An antibody Fv against a gammaproteobacterial CRM domain

The surface covered by this antibody Fv lay on a CRM domain-containing protein from Gammaproteobacteria. It centred on a helical face bearing leucine, glycine, histidine and lysine, and extended to a neighbouring strand and a largely nonpolar loop at the C-terminus. All structures and outcomes described here were computed, with no affinity measurement behind them.

Target sequence: MSLTEQQKKHLRGLGHKLKPVIMVGHNGLTKALLDEFERSIAHHELIKVKLTVGDHETRDQAIETLRERSHAELIQRVGNVALLFRKRKKNSAFETL

Starting Fv, numbered sequentially along each chain: VH: QVQLQQSGPRLVRPSQTLSLTCAISGDSIDKILILWSWIRQSPSRGLEWLGRTFYLYYFDNDYAVSVKSRITVNPDTSRNQFTLQLNSVTPEDTALYYCARQDFPKSAFDIWGQGTLVTVSS VL: QSALTQPASVSGSPGQSITISCTGTSSDIGGYDSVSWYQQHPDKAPKVLLYEVSKRPSGVSSRFSGSKSGNTASLTISGLQAEDQADYHCSSKANEDTWVFGGGTKLTVL

The predicted pose of the binder on its target:
């Protein structure tokens, strides 16, 4: 189910309190990073990713790849930081969103 | 059903620390979309939000500017409770103190404790 | 920190409608759709009536409705009943992280 605009607004409000848990560095989207990303978004549902290297276009492509591969929704992008959300099917902390 | 049970002393002397506890039943203090607040009520100032604790990867806090230098709200996951500590109290801190659950998406204080009247006097 | 302004008291007769105002600034009521309203009977904790300006929790009568325009929110109570006699409080975000309440309004049902 897609998120409503109000649900996205709530998630953005939560996001300003988060620190990035995934850092995309010089090596880009390695298998190890993709595995870490999958574990993090499955556990936390709402996560920040920071892209520390690359030009604007490279960072955009990395974010789109993460979004597409994980079926996550991009909630917010501010500079080199992206806020991504994927609700768990069971026992979601965001059932009342 | 969620209930908030308050406890703590009702008399505190000036310059001492006011300390209150809020025990949670029917919900968990580390639930992400829920914020745990302290609010007080006095005839002169009405309801006054003091601060909150909440869990998002780790516990964090937000405090009202008016008390920020004196307040601490501490979560305790093992006892499923949270405390208010307000340092250096004066008679102006005399009030009816409530803990309250705040539903983040609704931005509402939907569950309240029973209230504790704290008198600050010598 | 901004305080929200409410009238100190309002009154009405059974069956009438009354409106209680809550005025803030562009930084609180004007900047967020976070207005909540609370009913408080004597010696009781407040009970939420409305959230997000106009939404009612389950179990709250449709006689309670809310709106906002600019920096002013309003609670309207239609079909006044004796049990509506209580204090009414508004609240809003003051910024992303903090909250403020109005001074409260005593409603008398005549």
């Amino acid at each position: 189910m897609s998120l409503t605009e109000q649900q996205k607004k709530h998630l953005r409000g939560l996001g300003h309190k988060l620190k990035p848990v995934i850092m995309v560095g010089h090596n880009g989207l390695t298998k190890a990073l993709l595995d870490e990303f999958e574990r993090s978004i499955a556990h936390h549902e709402l996560i920040k990713v920071k892209l520390t290297v690359g030009d604007h276009e490279t960072r955009d492509q990395a974010i789109e790849t993460l979004r597409e591969r994980s079926h996550a929704e991009l909630i917010q992008r501010v500079g080199n930081v992206a806020l991504l959300f994927r609700k768990r099917k069971k026992n979601s902390a965001f059932e009342t969103l | 059903q969620v209930q908030l049970q308050q406890s703590g002393p009702r008399l505190v002397r000036p310059s001492q620390t006011l300390s209150l506890t809020c025990a949670i039943s029917g919900d968990s203090i580390d639930k992400i979309l829920i914020l745990w607040s302290w609010i007080r009520q006095s005839p002169s100032r009405g309801l006054e939000w003091l601060g909150r604790t909440f869990y998002l990867y780790y516990f964090d806090n937000d405090y009202a500017v008016s008390v920020k230098s004196r307040i601490t709200v501490n979560p305790d996951t093992s006892r499923n409770q949270f405390t208010l500590q307000l340092n250096s109290v004066t008679p102006e801190d005399t009030a009816l103190y409530y803990c309250a659950r705040q539903d983040f998406p609704k931005s509402a204080f939907d569950i309240w404790g029973q209230g504790t009247l704290v008198t600050v006097s010598s | 920190q901004s305080a929200l302004t409410q009238p100190a008291s309002v009154s009405g007769s059974p069956g009438q409608s009354i409106t209680i105002s809550c005025t803030g600034t562009s930084s609180d009521i004007g900047g967020y759709d976070s207005v909540s309203w609370y009913q408080q009977h004597p010696d009781k904790a407040p009970k939420v009536l409305l959230y997000e300006v106009s939404k009612r929790p389950s179990g709250v009568s449709s006689r309670f409705s809310g709106s906002k325009s600019g920096n002013t929110a309003s609670l309207t109570i239609s079909g006044l009943q004796a049990e509506d006699q209580a204090d009414y409080h508004c609240s809003s975000k003051a910024n992303e992280d903090t909250w403020v309440f109005g001074g409260g309004t005593k409603l008398t049902v005549l």

In the starting model, target Leu14 was surrounded by VH Leu33, VH Leu56 and VH Phe104. Target Lys17 lay against VH Phe54 and formed salt bridges with VH Asp62 and VL Asp97, while VH Tyr57 hydrogen-bonded to the backbone of target Leu46. Each variant was built on and compared with the current lead, initially this design.

Predicted binding after VH L33F+L35F+P105K was reduced. VH Leu33 had nestled among target Leu14, Phe94 and Leu97, VH Leu35 had lacked a regular partner, and VH Pro105 had rested on target His10, hydrogen-bonding to it through the proline's backbone. The variant added aromatic bulk to CDR-H1 and a flexible cation to CDR-H3, but could not be placed reliably, leaving the cause open.

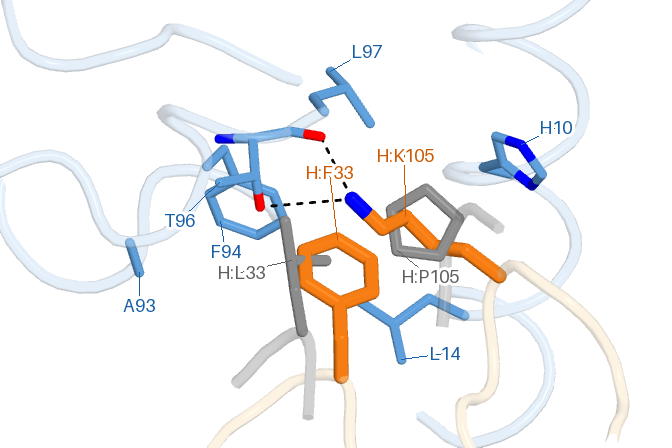
VH L33F+P105K near target His10, Leu14 and Phe94, with old side chains gray, new ones orange and target residues blue. The close-ups each come from a single predicted structure, whose polar contacts are dashed; the text goes by what most predictions agree on, which may be fewer bonds.

With VH F104V and VL D97E in place, the binder was predicted to fall far short of the current lead. VH Phe104 had covered target His10, Gly13 and Leu14, while VL Asp97 had hydrogen-bonded to target His16 and paired with Lys17. No dependable structure emerged. Valine may have been too small to cover the helix, or glutamate too long to position the same charge well.

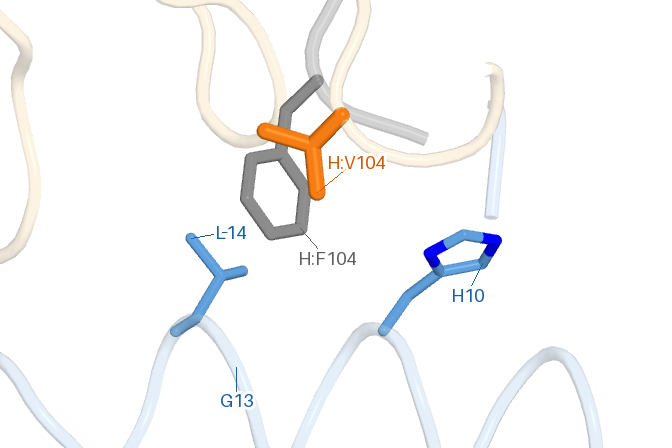
VH F104V beside target His10, Gly13 and Leu14.

Once the binder acquired VH L33F+L35F, the complex was expected to be less stable. Both CDR-H1 positions stayed hydrophobic, but it was unclear whether either ring replaced the contacts of VH Leu33 with target Leu14, Phe94 and Leu97. On this background, the pair was unfavourable even with VH Pro105 intact.

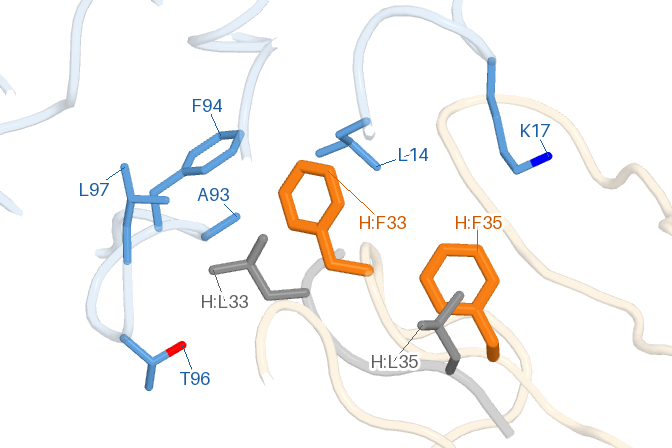
VH L33F+L35F with target Leu14, Lys17, Phe94 and Leu97.

After VH L33A+Y58E and VL E96K, the computed affinity was much lower. Alanine removed most of the side chain facing target Leu14 and Phe94. Glutamate replaced the VH tyrosine that had hydrogen-bonded to the backbone of target Lys17, and lysine reversed a VL charge that had grazed target Gly13 and His16. Lost nonpolar burial was a plausible contributor, although the new geometry was uncertain.

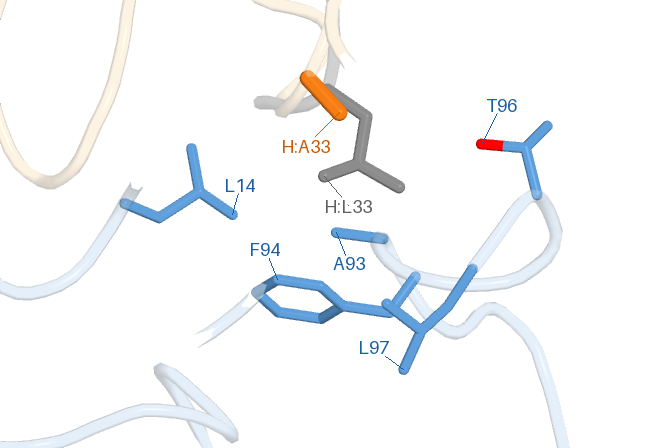
VH L33A facing target Leu14, Phe94 and Leu97.

The variant combining VH L33I and VL E96H was modelled as a compromised binder. Isoleucine has the volume of leucine but branches nearer the backbone, which may have fitted less well between target Leu14, Phe94 and Leu97. The VL mutation also removed a negative charge near target His16. Without a trustworthy pose, neither explanation could be preferred.

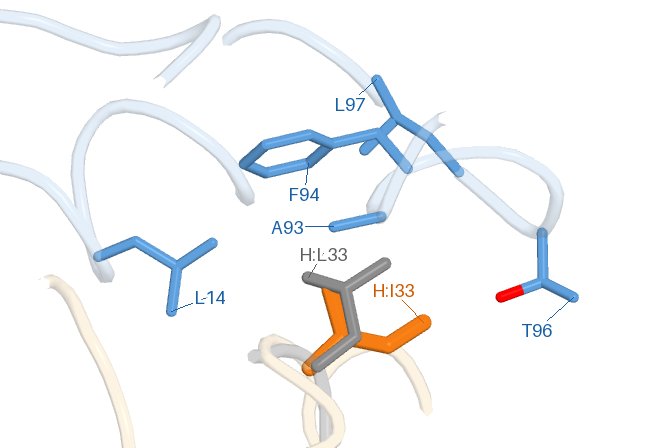
VH L33I among target Leu14, Phe94 and Leu97.

Given VH L33F+Y58F, binding was expected to diminish. Besides enlarging the side chain facing target Leu14, this variant stripped the hydroxyl from VH Tyr58, the likely donor to the backbone of target Lys17. Its placement was unresolved, and the cost could not be divided between the mutations.

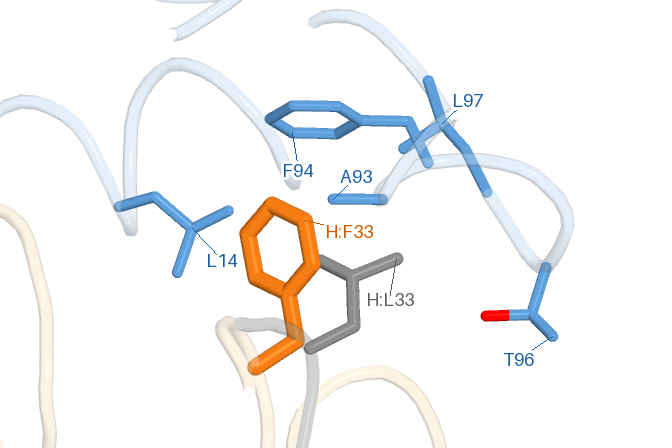
VH L33F next to target Leu14, Phe94 and Leu97.

Modelled binding after VH I32V+L33F+Y58D was weaker. VH Ile32 had touched target Ala93 and Phe94, so the variant trimmed one loop-facing side chain while enlarging its neighbour. Aspartate at VH 58 would be a poor substitute for tyrosine as a hydrogen-bond donor, but the new contacts could not be assigned.

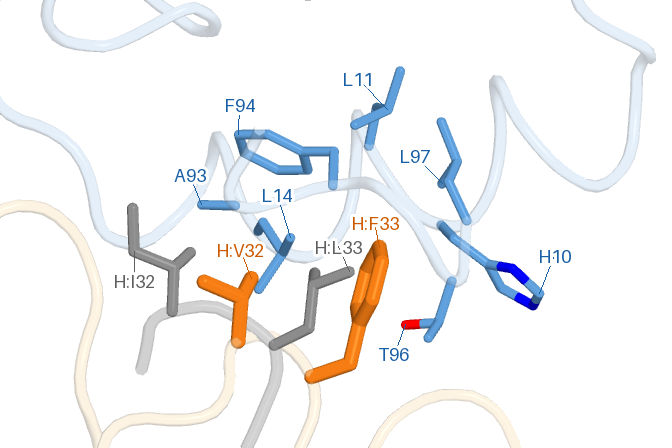
VH I32V+L33F near target Leu14, Ala93 and Phe94.

With VH Y58R+D60E and VL D97K in place, the binder was predicted to underperform the current lead by a wide margin. All three positions had adjoined target Lys17, VH Tyr58 through a hydrogen bond, VH Asp60 through a glancing contact and VL Asp97 through a salt bridge. Although no settled pose was obtained, adding cations around a lysine while removing one of its acidic partners suggested repulsion.

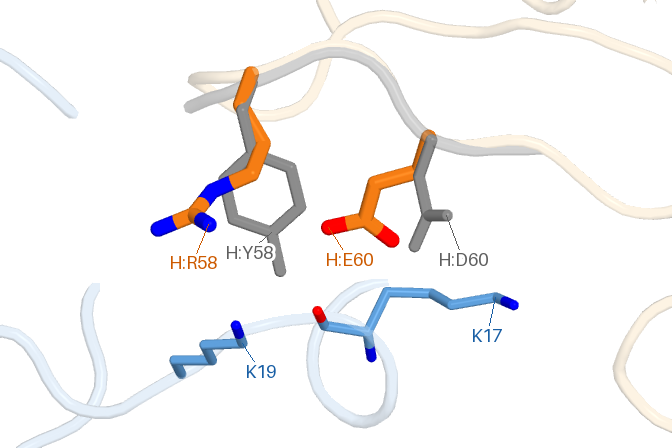
VH Y58R+D60E near target Lys17 and Lys19, with the variant laid onto the current lead's pose.

On taking up VH P105Q and VL E96N+D97Y, the binder was expected to form a far less stable complex. The CDR-L3 mutations neutralised adjacent acids, ruling out the salt bridge from VL 97 to target Lys17, and glutamine replaced the rigid proline against target His10. Either change might have mattered, and the modelled complex was too uncertain to distinguish them. The starting design remained the current lead.

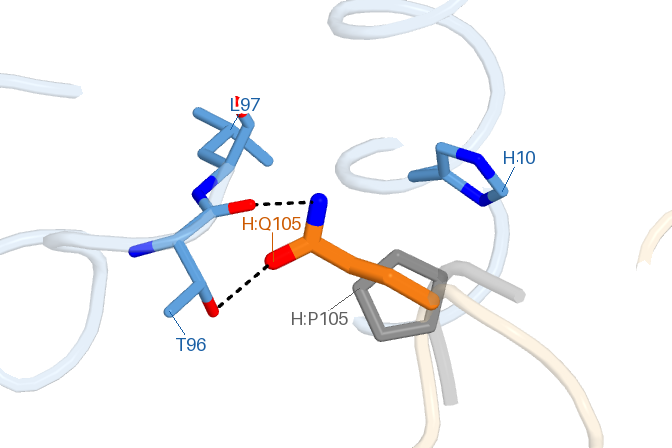
VH P105Q with target His10, Thr96 and Leu97.

After VH L33F+L35F+Q102E, the predicted affinity was higher, and this variant became the current lead. VH Phe33 kept the contacts with target Leu14, Phe94 and Leu97 and reached His10, while VH Phe35 met target Leu14, which the smaller leucine had not steadily done. In exchange, VH Phe104 left target His10, VL Asp97 lost its hydrogen bond to target His16, and VH Arg52 came close to the like charge of target Lys17.

The rings appeared to enclose target Leu14 more fully, yet the same pair had been unfavourable alone. The difference was VH Q102E in CDR-H3, where neither glutamine nor glutamate made a lasting target contact. The contacts therefore did not explain its contribution, which may have come through loop conformation or overall charge.

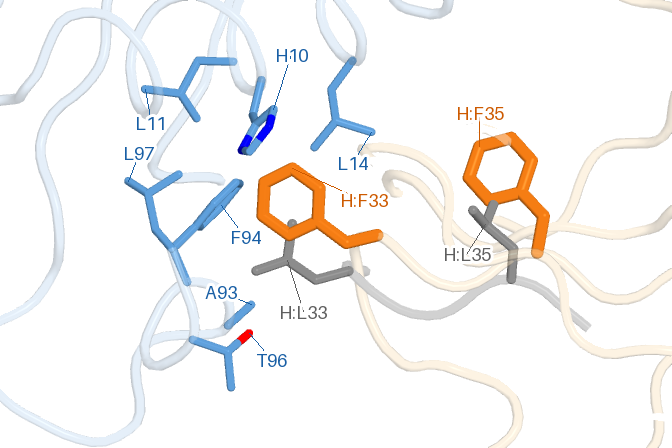
VH L33F+L35F beside target His10, Leu14, Phe94 and Leu97.

The variant with VH L56M and VL E96Q behaved in the calculation as a severely compromised binder. VH Leu56 had spanned target Leu14 and Leu18, and VL Glu96 lay against target His16 in the current lead. The mutations were conservative, yet no clear binding mode survived. A flexible methionine may have filled the space between the leucines less well, or the lost charge may have mattered on this basic helix.

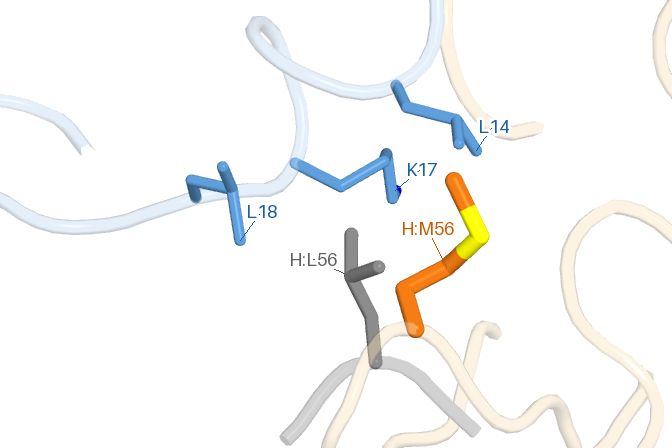
VH L56M near target Leu14, Lys17 and Leu18, with the variant superposed on the current lead's pose.

Given VH F35I+L56D+F104M, greatly diminished binding was expected. Each original side chain had touched target Leu14. The variant, which could not be positioned with confidence, removed two rings and introduced a carboxylate where a leucine had met target Leu14 and Leu18. Burying an unpaired charge is costly, and the combination probably dismantled the hydrophobic cluster.

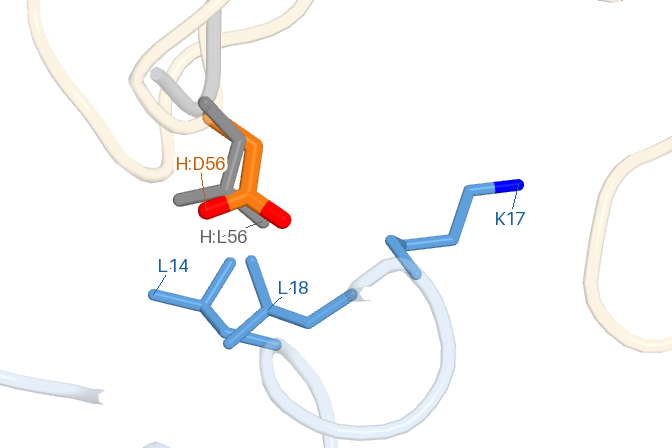
VH L56D with target Leu14, Lys17 and Leu18, the variant overlaid on the current lead's pose.

Computed binding after VH F33I+F54P+Y57R was sharply reduced. VH Phe33 had bridged the target's helix and terminal loop, VH Phe54 had flanked target Lys17, and VH Tyr57 had covered target Leu18, Val21 and His44. Losing these aromatic surfaces was a likely cause, and proline may also have distorted CDR-H2, though no reliable structure showed this.

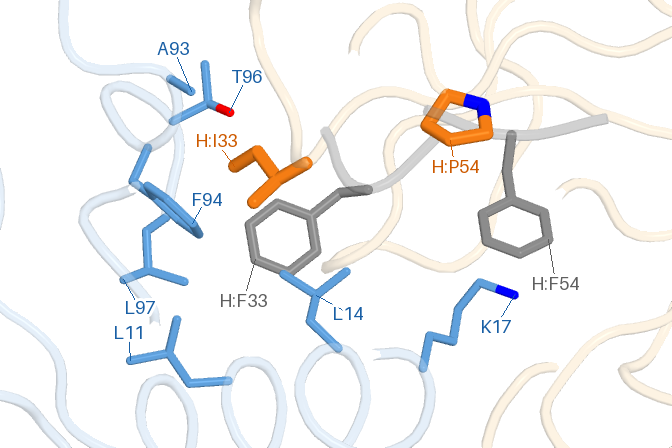
VH F33I+F54P near target Leu14, Lys17 and Phe94.

With VH I32V+F104L in place, the binder was predicted to trail the current lead. VH Ile32 had rested against target Phe94, whereas valine only brushed target Ala93. VH Leu104 still met target Leu14 but no longer covered Gly13. Glycine leaves a flat patch on a helix, which a ring plausibly covered better than a branched side chain, although either mutation could have contributed.

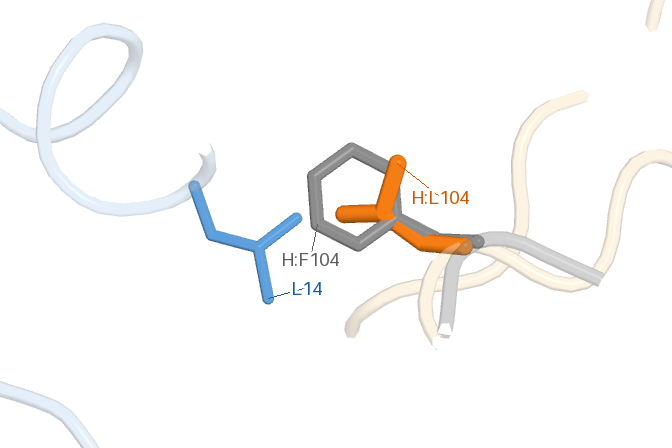
VH F104L beside target Leu14, with the earlier binder laid onto the variant's pose.

When the binder acquired VH L56V+P105E, the modelled complex was much less stable. The shorter valine may have failed to span target Leu14 and Leu18, while glutamate exchanged the proline ring on target His10 for a mobile negative charge. The resulting contacts were undetermined.

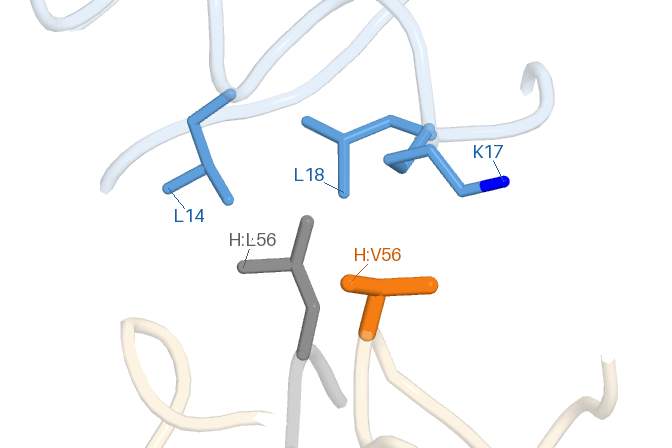
VH L56V facing target Leu14, Lys17 and Leu18.

After VH F33R+Y57R, the expected affinity was far lower. Arginines replaced the ring among target Leu14, Phe94 and Leu97 and the ring over target Leu18, Val21 and His44, also endangering the hydrogen bond to target Leu46. No convincing arrangement was found. Charged groups were probably ill suited to these largely nonpolar patches.

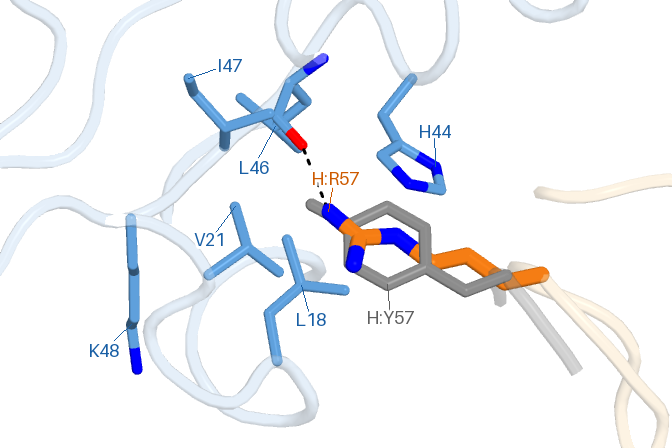
VH Y57R with target Leu18, Val21, His44 and Leu46.

Variant VH I32V+P105K was predicted to be a greatly improved binder and became the current lead. VH Val32 kept the contact with target Phe94 and, despite its smaller size, also met Leu14, suggesting a closer fit of CDR-H1. VH Lys105 stayed against target His10 and added a hydrogen bond to the backbone of target Thr96, as suits a long side chain ending in a donor. Each mutation had appeared earlier in an unfavourable combination and neither was tested alone, so the gain belonged to the pair on this background.

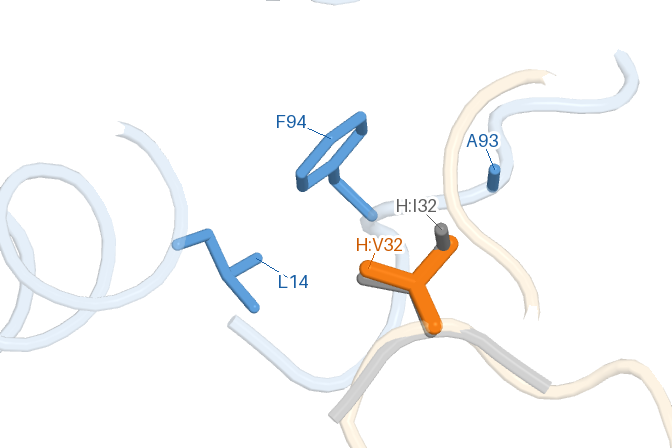
VH I32V beside target Leu14, Ala93 and Phe94.

Given VH V32L+F33W+F35S, binding was expected to be much diminished, and the current lead was kept. All three CDR-H1 residues had touched target Leu14, with VH Val32 and VH Phe33 also meeting target Phe94. Leucine and tryptophan may have crowded that space while serine left a polar gap, but the pose was too doubtful to confirm it.

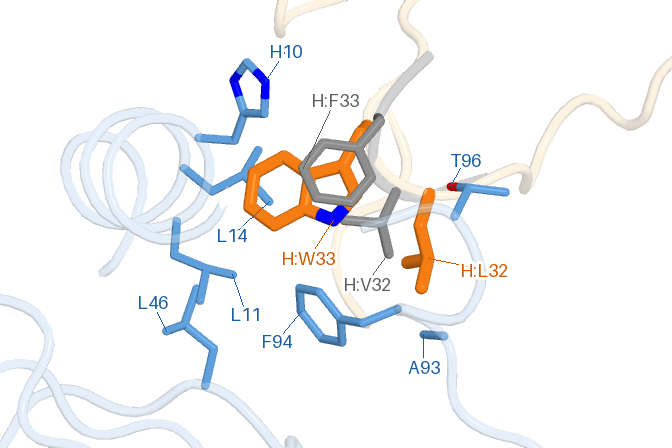
VH V32L+F33W near target Leu11, Leu14 and Phe94, with the variant laid onto the current lead's pose.

The best design overall carried VH I32V+L33F+L35F+Q102E+P105K, with VL unchanged. Its predicted binding was far better than that of the starting Fv, and its interface was modelled with moderate confidence.

Final sequence: VH: QVQLQQSGPRLVRPSQTLSLTCAISGDSIDKVFIFWSWIRQSPSRGLEWLGRTFYLYYFDNDYAVSVKSRITVNPDTSRNQFTLQLNSVTPEDTALYYCAREDFKKSAFDIWGQGTLVTVSS VL: QSALTQPASVSGSPGQSITISCTGTSSDIGGYDSVSWYQQHPDKAPKVLLYEVSKRPSGVSSRFSGSKSGNTASLTISGLQAEDQADYHCSSKANEDTWVFGGGTKLTVL

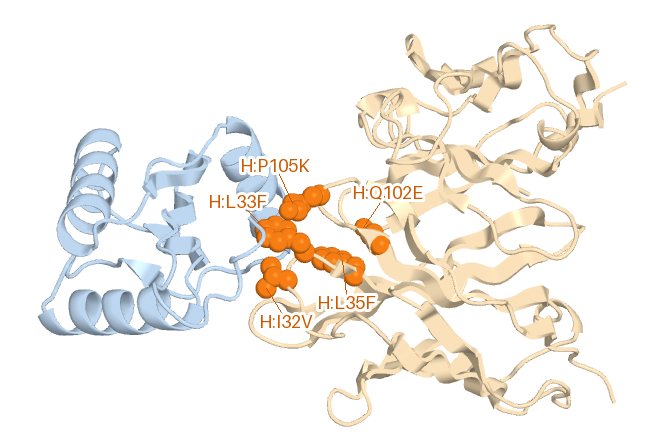
The whole final complex, with the target pale blue, the binder pale orange and side chains that differ from the start as orange spheres.

The predictions favoured a closely fitted hydrophobic enclosure around target Leu14. It comprised a small branched residue at VH 32, phenylalanines at VH 33 and 35, leucine at VH 56 reaching target Leu18, and a flat ring at VH 104 over target Gly13. The CDR-H1 phenylalanines were favoured only in the company of VH Glu102, and VH Val32 together with VH Lys105, which linked target His10 and Thr96. Around this core, the preferred designs retained VH Tyr57 against target Leu18, His44 and the Leu46 backbone, VL Glu96 beside target His16, and VH Phe54, VH Asp62 and VL Asp97 around target Lys17.

Combinations that put charge into the nonpolar patches, removed the CDR-L3 acids, replaced VH Leu56 or VH Phe104, or moved VH 33 to alanine, isoleucine or tryptophan were all disfavoured. Because the mutations came in groups, these preferences applied most securely to sets of side chains acting together.